Reshaping an antibody around a lysine on a flea protein

A lysine on a surface loop marks this site, its positive charge next door to an aspartate's negative one. Around it lie an arginine on a helix, a methionine in the same loop and a strand bearing polar side chains. The target is a putative replication factor A protein 3 from Pulicidae, the fleas, and its sequence may cover just one domain.

The target sequence: MTVKKANGAYMRTCNGMVSLTGLVNNVDSSGRYLNIETTDKINVKVVLNEPLSEALHGWVEIVGQPMGKDTINCSQYVIIQAEKDAEEFDVKAYNYLVHLLNNAHDAFLFEP

The starting antibody Fv: VH: EVKLHQSGAELVNPGASVKISCKAPGYNLATMYIEWVKQRPGHGLEWIGEILSVLGKTNYNEKFKDKATFTADTSSNTAYMQLSSLTSDDSAVYYCAKGDYDYWGQGTTVTVSS VL: DIELTQSPSSMYASLGERVTITCKASQDIRRYLNWFQQKPGKSPKTLIYHANLLEDGVPSRFSGSGSGQDYSLIISSLEFEDMGIYYCLQDYSDPETFGGGTKLELK

Here is the predicted structure of the unmutated complex.
Amino acid sequence: MTVKKANGAYMRTCNGMVSLTGLVNNVDSSGRYLNIETTDKINVKVVLNEPLSEALHGWVEIVGQPMGKDTINCSQYVIIQAEKDAEEFDVKAYNYLVHLLNNAHDAFLFEP
Amino acid sequence: EVKLHQSGAELVNPGASVKISCKAPGYNLATMYIEWVKQRPGHGLEWIGEILSVLGKTNYNEKFKDKATFTADTSSNTAYMQLSSLTSDDSAVYYCAKGDYDYWGQGTTVTVSS
Amino acid sequence: DIELTQSPSSMYASLGERVTITCKASQDIRRYLNWFQQKPGKSPKTLIYHANLLEDGVPSRFSGSGSGQDYSLIISSLEFEDMGIYYCLQDYSDPETFGGGTKLELK
């Protein structure tokens, strides 16, 4: 895996492709934009390669290139959890993982 | 669709303060980067700074750090910029915008009387 | 602060002409450059983001190019509705800064 896991805050500091997870707020009327709320509650506009023909709901993973502070060009996406299923995605665990991967590299690696 | 709506024009006395509002109906404004921009004839456009209230973050252009203060009220879903100690140099149109500028407010004209 | 120098400061052009507006940054801004159009009495409207990506709803006669310090906005065939003032903005380094603008008038 050559992409870095991010959230809204860390996306702004990333230079390359990222994996960004969020809850879908809406798809615009053209189907070309997806608005998500990231695991750290930041609105991000997702520019899609191919227009969606149907509504999209629930938790998604976006793999793409950040184009600014709150815009990402999507290379691919994966639906993690469909809407109307009871349990929410574990945002606290995800944000903790993102923090570890970006800030505490050597301190949290337990090597013999 | 996101649309940014700003408060109306202000005519104010020198030395006073003014508070400009910015709303984004249909979106939770606390989750959005909100940019503030000044436009004067002959001086072009100037970035004042930004706020991202969900993270408690503000970034000010050093030029404006003693002039402008950004706040947000989550209960009314409104961002504010307060301008203090007004002088004639503060007469301008002020805009709010979304972080990557895909949406702009309509502008708020502030006129500081002599 | 990063300075953006736009050229020309104003110009006249005829319908159907190809128009090129340039924006030169005082240092490498890594394609974090936006182009805006502003019509009299209106807010700016984003045309191009990240140097060459067209904002949705913007006519395809608009395009952007460039890298490093040198960027261009191109209108392939000028239309009446394209009159106004054009600005560039860099969002690479704080403070964000705008170019001085280019006023485009129909001849």
């Amino acid at each position: 895996m050559t992409v870095k896991k991010a959230n809204g805050a860390y996306m702004r500091t990333c230079n390359g492709m990222v994996s960004l997870t969020g809850l879908v707020n809406n798809v615009d009327s053209s189907g070309r934009y997806l608005n998500i709320e990231t695991t750290d509650k930041i609105n991000v506009k997702v520019v899609l390669n191919e227009p969606l023909s149907e509504a999209l709901h629930g938790w998604v993973e976006i793999v793409g290139q950040p184009m600014g502070k709150d815009t990402i060009n999507c290379s691919q996406y994966v639906i993690i959890q469909a809407e109307k299923d009871a349990e929410e995605f574990d945002v606290k665990a995800y944000n903790y993982l993102v923090h570890l991967l970006n800030n505490a590299h050597d301190a949290f690696l337990f090597e013999p | 669709e996101v649309k940014l709506h700003q408060s109306g024009a202000e005519l104010v006395n020198p030395g006073a303060s003014v508070k400009i509002s910015c709303k984004a109906p249909g979106y939770n404004l606390a989750t959005m980067y909100i940019e503030w921009v000044k436009q004067r004839p002959g001086h072009g456009l100037e970035w004042i700074g930004e706020i991202l209230s969900v993270l408690g973050k503000t970034n000010y252009n050093e030029k404006f750090k003693d002039k402008a203060t950004f706040t947000a009220d989550t209960s009314s879903n409104t961002a504010y910029m307060q301008l203090s100690s007004l002088t004639s140099d503060d007469s301008a149109v002020y805009y709010c915008a979304k972080g990557d500028y895909d949406y702009w407010g309509q502008g708020t004209t502030v006129t500081v009387s002599s | 602060d990063i300075e953006l120098t736009q050229s020309p400061s104003s110009m006249y052009a005829s319908l159907g002409e190809r128009v090129t507006i340039t924006c030169k940054a005082s240092q490498d801004i890594r394609r974090y450059l936006n182009w805006f159009q502003q019509k009299p009495g209106k807010s700016p409207k984003t045309l191009i983001y990240h140097a060459n990506l067209l904002e949705d709803g913007v006519p395809s006669r608009f395009s952007g190019s460039g890298s490093g310090q040198d960027y261009s906005l191109i209108i392939s065939s000028l239309e009446f509705e394209d009159m106004g003032i054009y600005y560039c903005l860099q969002d690479y380094s704080d403070p964000e800064t705008f170019g001085g603008g280019t006023k485009l008038e129909l001849k």

Numbering runs sequentially along each chain. Every structure and every effect on binding here is computed, with nothing measured.

At the start, heavy-chain Glu35, heavy-chain Glu50 and light-chain Glu96 form salt bridges with that lysine, target Lys69, while heavy-chain Asp100 hydrogen-bonds to its loop's backbone. Each mutant is built on the running best and compared with it, and only improvements carry forward.

What do heavy-chain Y27F, Y33W and E35L do in CDR-H1? Predicted binding is reduced. Phe27 loses a faint contact, and Trp33 rests against target Arg12 and Lys69 as the tyrosine did. Leu35 touches Lys69 but cannot pair with its charge, so the lost salt bridge is a plausible cause.

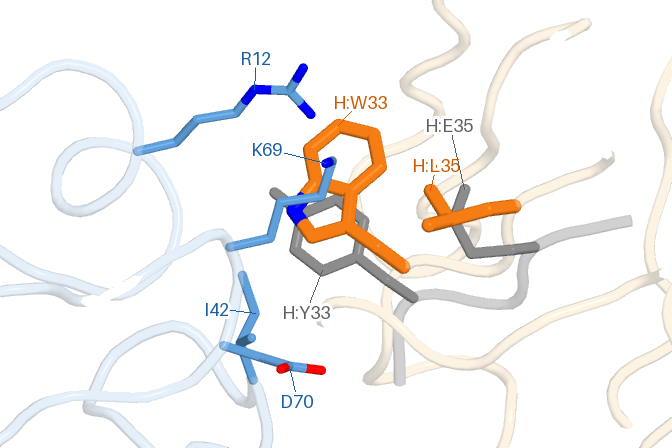
Heavy-chain Y33W and E35L near target Arg12 and Lys69, with old side chains gray, new ones orange and target residues blue. In every panel, a dashed line is a polar contact in that particular model; the text goes by what most predictions agree on, which may be fewer bonds.

How about heavy-chain D102L in CDR-H3 with light-chain D56S in CDR-L2? Predicted binding is sharply reduced. Asp102 had paired with target Lys45, while Asp56 paired with target Arg32 and lay against target Tyr33. Neither replacement is charged, which may matter, but the complex is too uncertain to interpret.

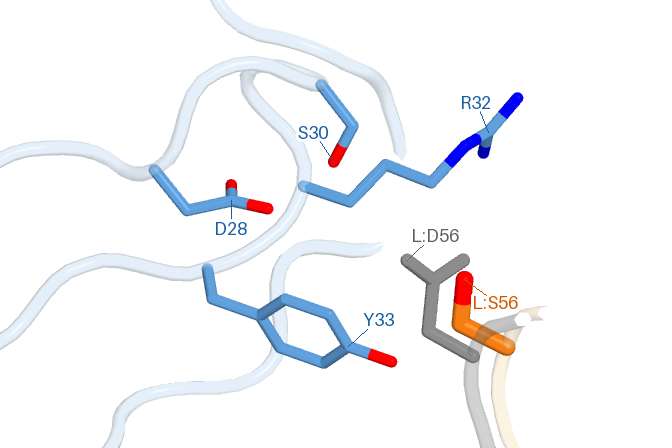
Light-chain D56S near target Arg32 and Tyr33.

What happens with heavy-chain T31V, L55Y and G99S, one in each CDR? The mutant has greatly reduced predicted binding and no dependable placement. Thr31 had sat against target Lys41 and Ile42, its backbone bonded to that of Asn43. Leu55 and Gly99 only grazed the target, and larger side chains might crowd it, though no change is isolated.

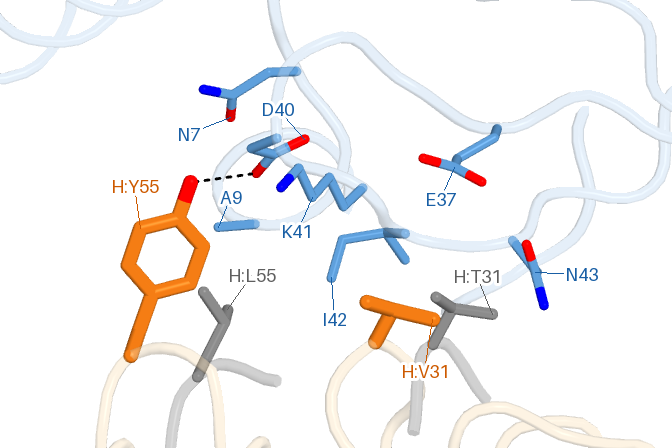
Heavy-chain L55Y and T31V near target Ala9, Lys41, Ile42 and Asn43.

What comes of heavy-chain T31Q and M32Y in CDR-H1, plus light-chain E55Q in CDR-L2? Predicted binding is improved, and all three changes carry forward. Gln31 keeps the backbone bond, and its longer amide side chain adds hydrogen bonds to target Glu37, Asn43 and the Lys41 backbone. Tyr32 packs against and hydrogen-bonds to target Asn43, which methionine merely brushed. These gains seem to outweigh the salt bridges to target Lys45 lost from light-chain Glu55 and heavy-chain Asp102.

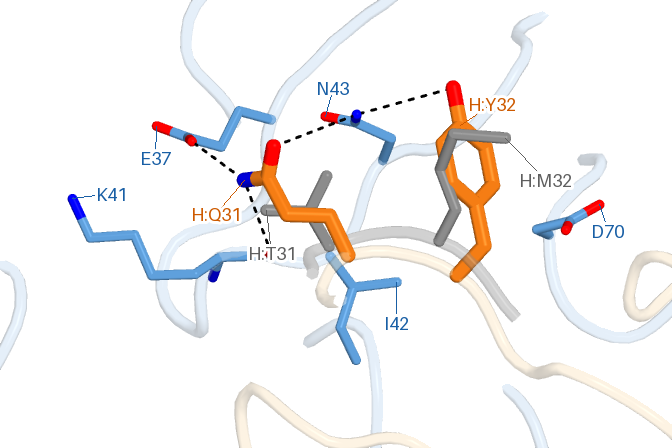
Heavy-chain T31Q and M32Y beside target Glu37, Lys41 and Asn43.

And light-chain Y32N alone, in CDR-L1? This change improves predicted binding and joins the running best. The tyrosine had hydrogen-bonded to the backbone of target Pro66, whereas the smaller asparagine makes no lasting contact. The contacts do not explain the gain.

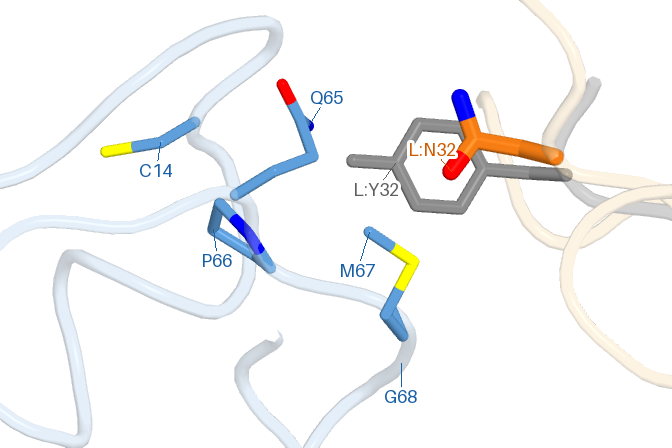
Light-chain Y32N near target Pro66 and Met67.

How do heavy-chain V54A in CDR-H2 and G99K in CDR-H3 fare? Predicted binding is heavily reduced. Ala54, like valine, skims target Lys41 and Ile42. Lys99 loses glycine's light touch on target Lys69 and Asp70, and heavy-chain Glu35 loses its salt bridge to Lys69. An added positive charge may disturb the lysine's acidic surroundings.

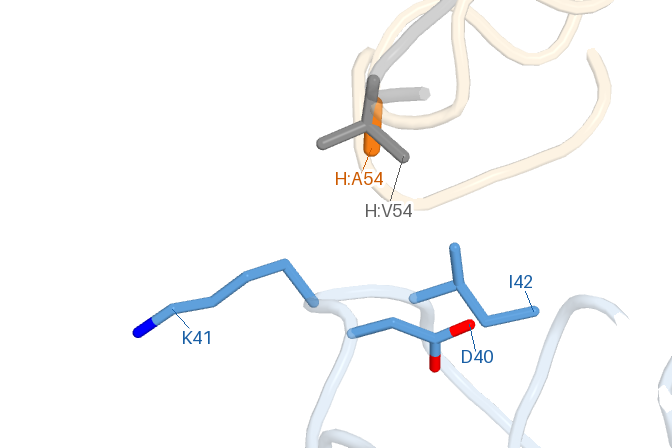
Heavy-chain V54A beside target Asp40, Lys41 and Ile42.

What about heavy-chain E50Q and L55V in CDR-H2, with light-chain D56Y? Predicted binding is reduced by a wide margin. Glu50 had bridged target Arg12 and Lys69, which neutral glutamine hardly reaches. Val55 stays peripheral, and Tyr56 gives up aspartate's hydrogen bond and packing with target Tyr33. Losing either acid could be responsible, despite a new salt bridge from light-chain Asp91 to target Lys69.

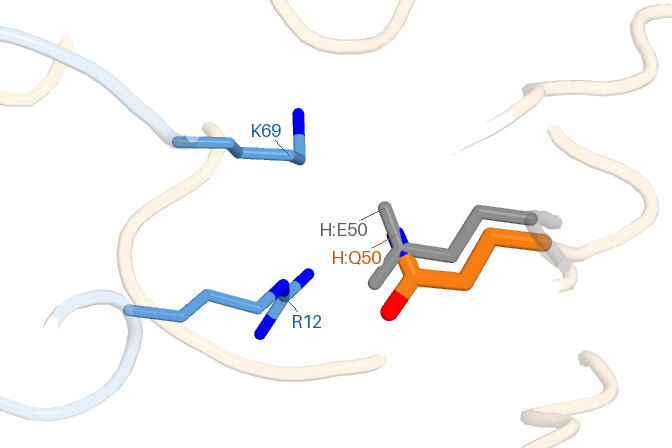
Heavy-chain E50Q with target Arg12 and Lys69.

What follows from heavy-chain Y32I and S53A with light-chain R30D? Predicted binding is essentially unchanged. Ile32 still leans on target Asn43 without tyrosine's hydrogen bond, and position 53 in CDR-H2 stays clear of the target. In CDR-L1, Asp30 drops arginine's packing and hydrogen bond with target Asn15. Those bonds look dispensable, though new heavy-chain packing on target Ile42 and Asn43 may compensate.

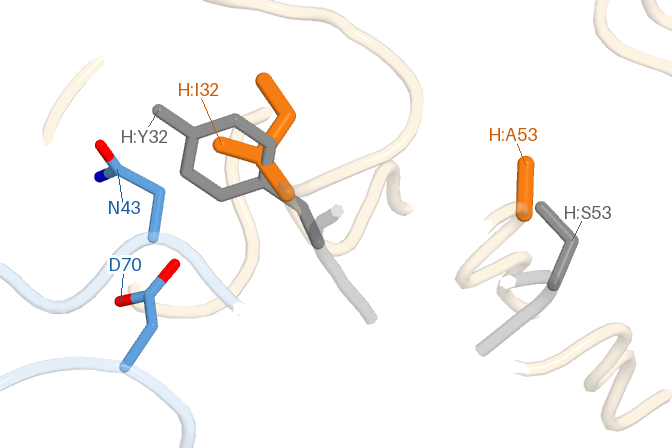
Heavy-chain Y32I and S53A with target Asn43 and Asp70.

What is the effect of heavy-chain Q31F, Y33G and G99Q? Predicted binding ends up much reduced, with no trustworthy complex. Phenylalanine cannot supply Gln31's side-chain hydrogen bonds, glycine removes the ring lying against target Arg12 and Lys69, and glutamine adds bulk beside the lysine's loop. Any of these could contribute.

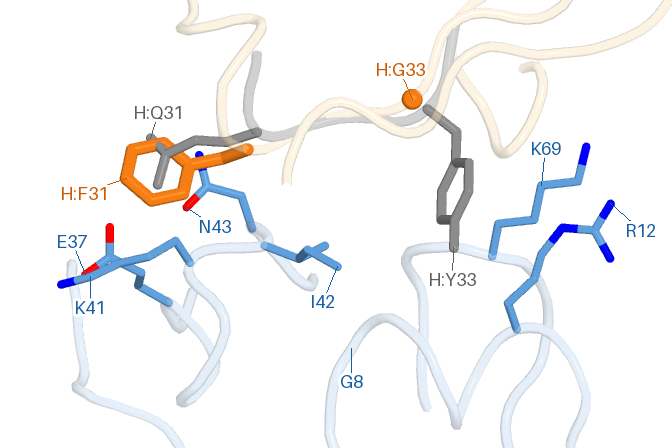
Heavy-chain Q31F and Y33G laid onto the running best's pose, near target Arg12, Glu37, Asn43 and Lys69.

How does light-chain R30M go with D91N and Y92N in CDR-L3? The mutant leaves predicted binding about level. Met30 keeps arginine's packing on target Asn15 without the hydrogen bond, and Asn92 only skims that residue, where tyrosine had packed. Position 91 goes from no stable contact to grazing target Gly68. This edge appears tolerant.

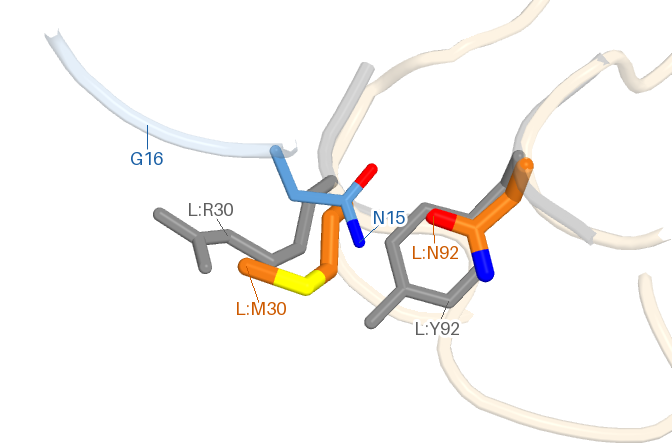
Light-chain R30M and Y92N beside target Asn15 and Gly16.

What does heavy-chain I34F do in CDR-H1? Predicted binding is effectively unchanged. Neither side chain holds a contact with the target, so the extra bulk presumably sits away from the interface.

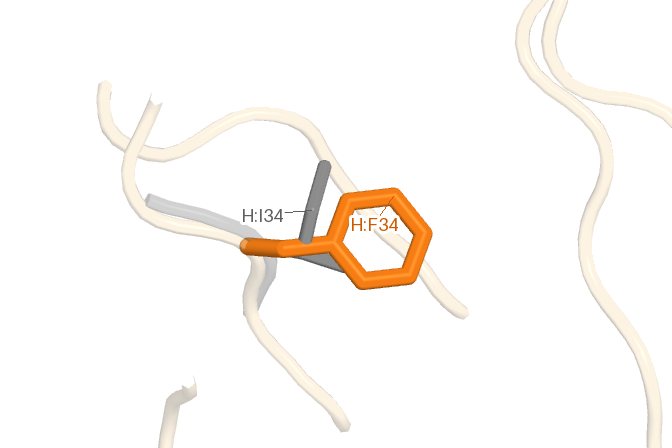
Heavy-chain I34F, with no target residue close enough to draw.

And light-chain L53H in CDR-L2 together with D91G? Predicted binding is improved, so both enter the running best. His53 lies against target Met67 as leucine did, and position 91 has no persistent contact before or after. A flat ring may suit methionine, or glycine may relax CDR-L3, but the contacts do not settle it.

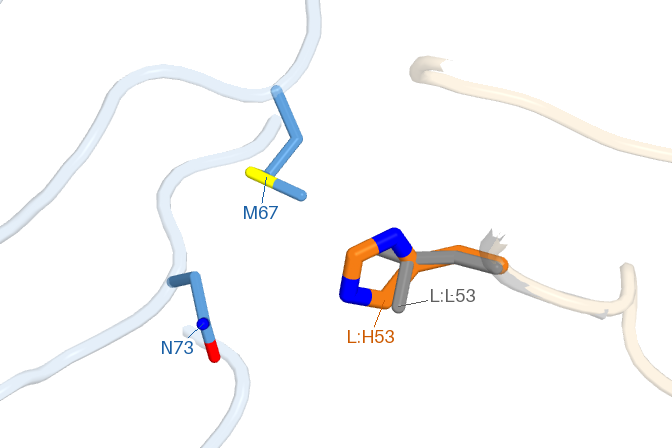
Light-chain L53H with target Met67 and Asn73.

Where do heavy-chain Y33H and light-chain D94E lead? To reduced predicted binding. His33 stays against target Lys69 and trades tyrosine's packing on Arg12 for hydrogen bonds to Arg12 and Asp70. Glu94 in CDR-L3 preserves the salt bridge to target Arg12. Heavy-chain Lys98, however, loses its bridge to target Asp70, so the new bonds may not repay what is displaced.

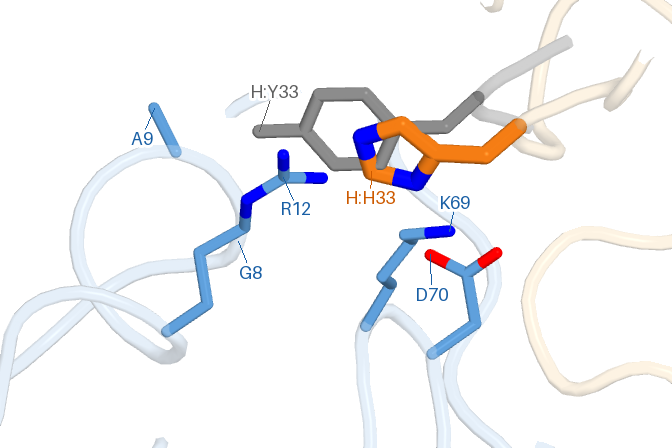
Heavy-chain Y33H near target Arg12, Lys69 and Asp70.

What about heavy-chain Y32R and Y101W with light-chain Y49N? Here predicted binding is reduced. Arg32 still packs against target Asn43, while Trp101 in CDR-H3 loses a glancing touch on target Lys69. In the framework, Asn49 scarcely reaches target Met67, which tyrosine had covered. That thinner packing may contribute, as may the loss of heavy-chain Lys98's bridge to target Asp70.

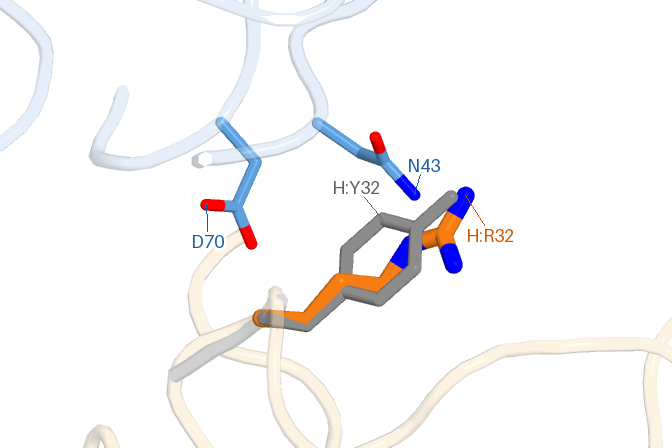
Heavy-chain Y32R with target Asn43 and Asp70.

What happens with heavy-chain E35D and light-chain Y49R? The pair reduces predicted binding. The shorter Asp35 keeps the salt bridge to target Lys69 but loses the packing. Arg49 leaves target Met67 and hydrogen-bonds to Thr71, bringing its positive charge near Lys45. Heavy-chain Asp100 also loses hydrogen bonds to the target loop's backbone, suggesting a poorer fit.

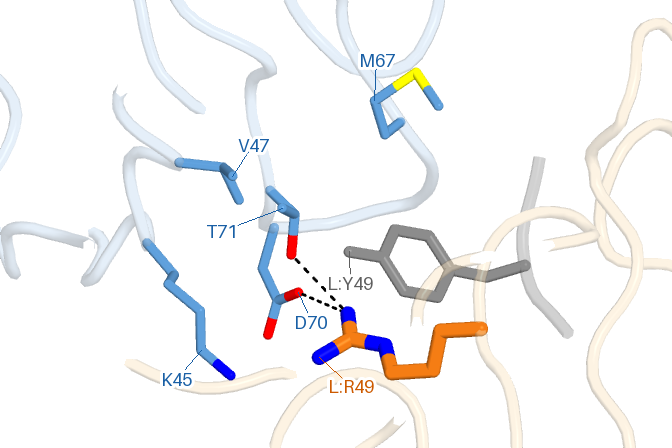
Light-chain Y49R near target Lys45, Met67 and Thr71.

The best design overall carries heavy-chain T31Q and M32Y with light-chain Y32N, L53H, E55Q and D91G. Its predicted binding is greatly improved over the start, and its interface is modelled with confidence.

Its sequence: VH: EVKLHQSGAELVNPGASVKISCKAPGYNLAQYYIEWVKQRPGHGLEWIGEILSVLGKTNYNEKFKDKATFTADTSSNTAYMQLSSLTSDDSAVYYCAKGDYDYWGQGTTVTVSS VL: DIELTQSPSSMYASLGERVTITCKASQDIRRNLNWFQQKPGKSPKTLIYHANHLQDGVPSRFSGSGSGQDYSLIISSLEFEDMGIYYCLQGYSDPETFGGGTKLELK

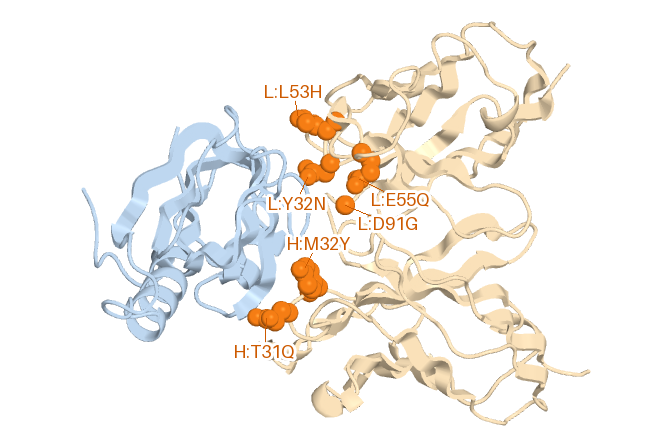
The whole final complex, with the target pale blue, the binder pale orange and side chains that differ from the start as orange spheres.

So what does this target want? Most changes came in groups, so individual preferences are inferences. The predictions favor acids around target Lys69 and Arg12: glutamates at heavy-chain 35 and 50 and light-chain 96, and aspartate at light-chain 94, with heavy-chain Tyr33 lying against both target residues. Heavy-chain Asp100 holds the loop's backbone, and heavy-chain Lys98 pairs with target Asp70.

Along the target strand containing Asn43, they favor a long hydrogen-bonding side chain, glutamine, at heavy-chain 31 and one that packs at heavy-chain 32. Target Met67 suits rings at light-chain 49, 50 and 53, and target Tyr33 suits light-chain Asp56. Asparagine is preferred to tyrosine at light-chain 32, while the edge near target Asn15 is forgiving.

The predictions argue against neutralizing the heavy-chain glutamates beside target Lys69, replacing heavy-chain Tyr33 or light-chain Tyr49, and enlarging heavy-chain Gly99: every mutant that does so has reduced predicted binding.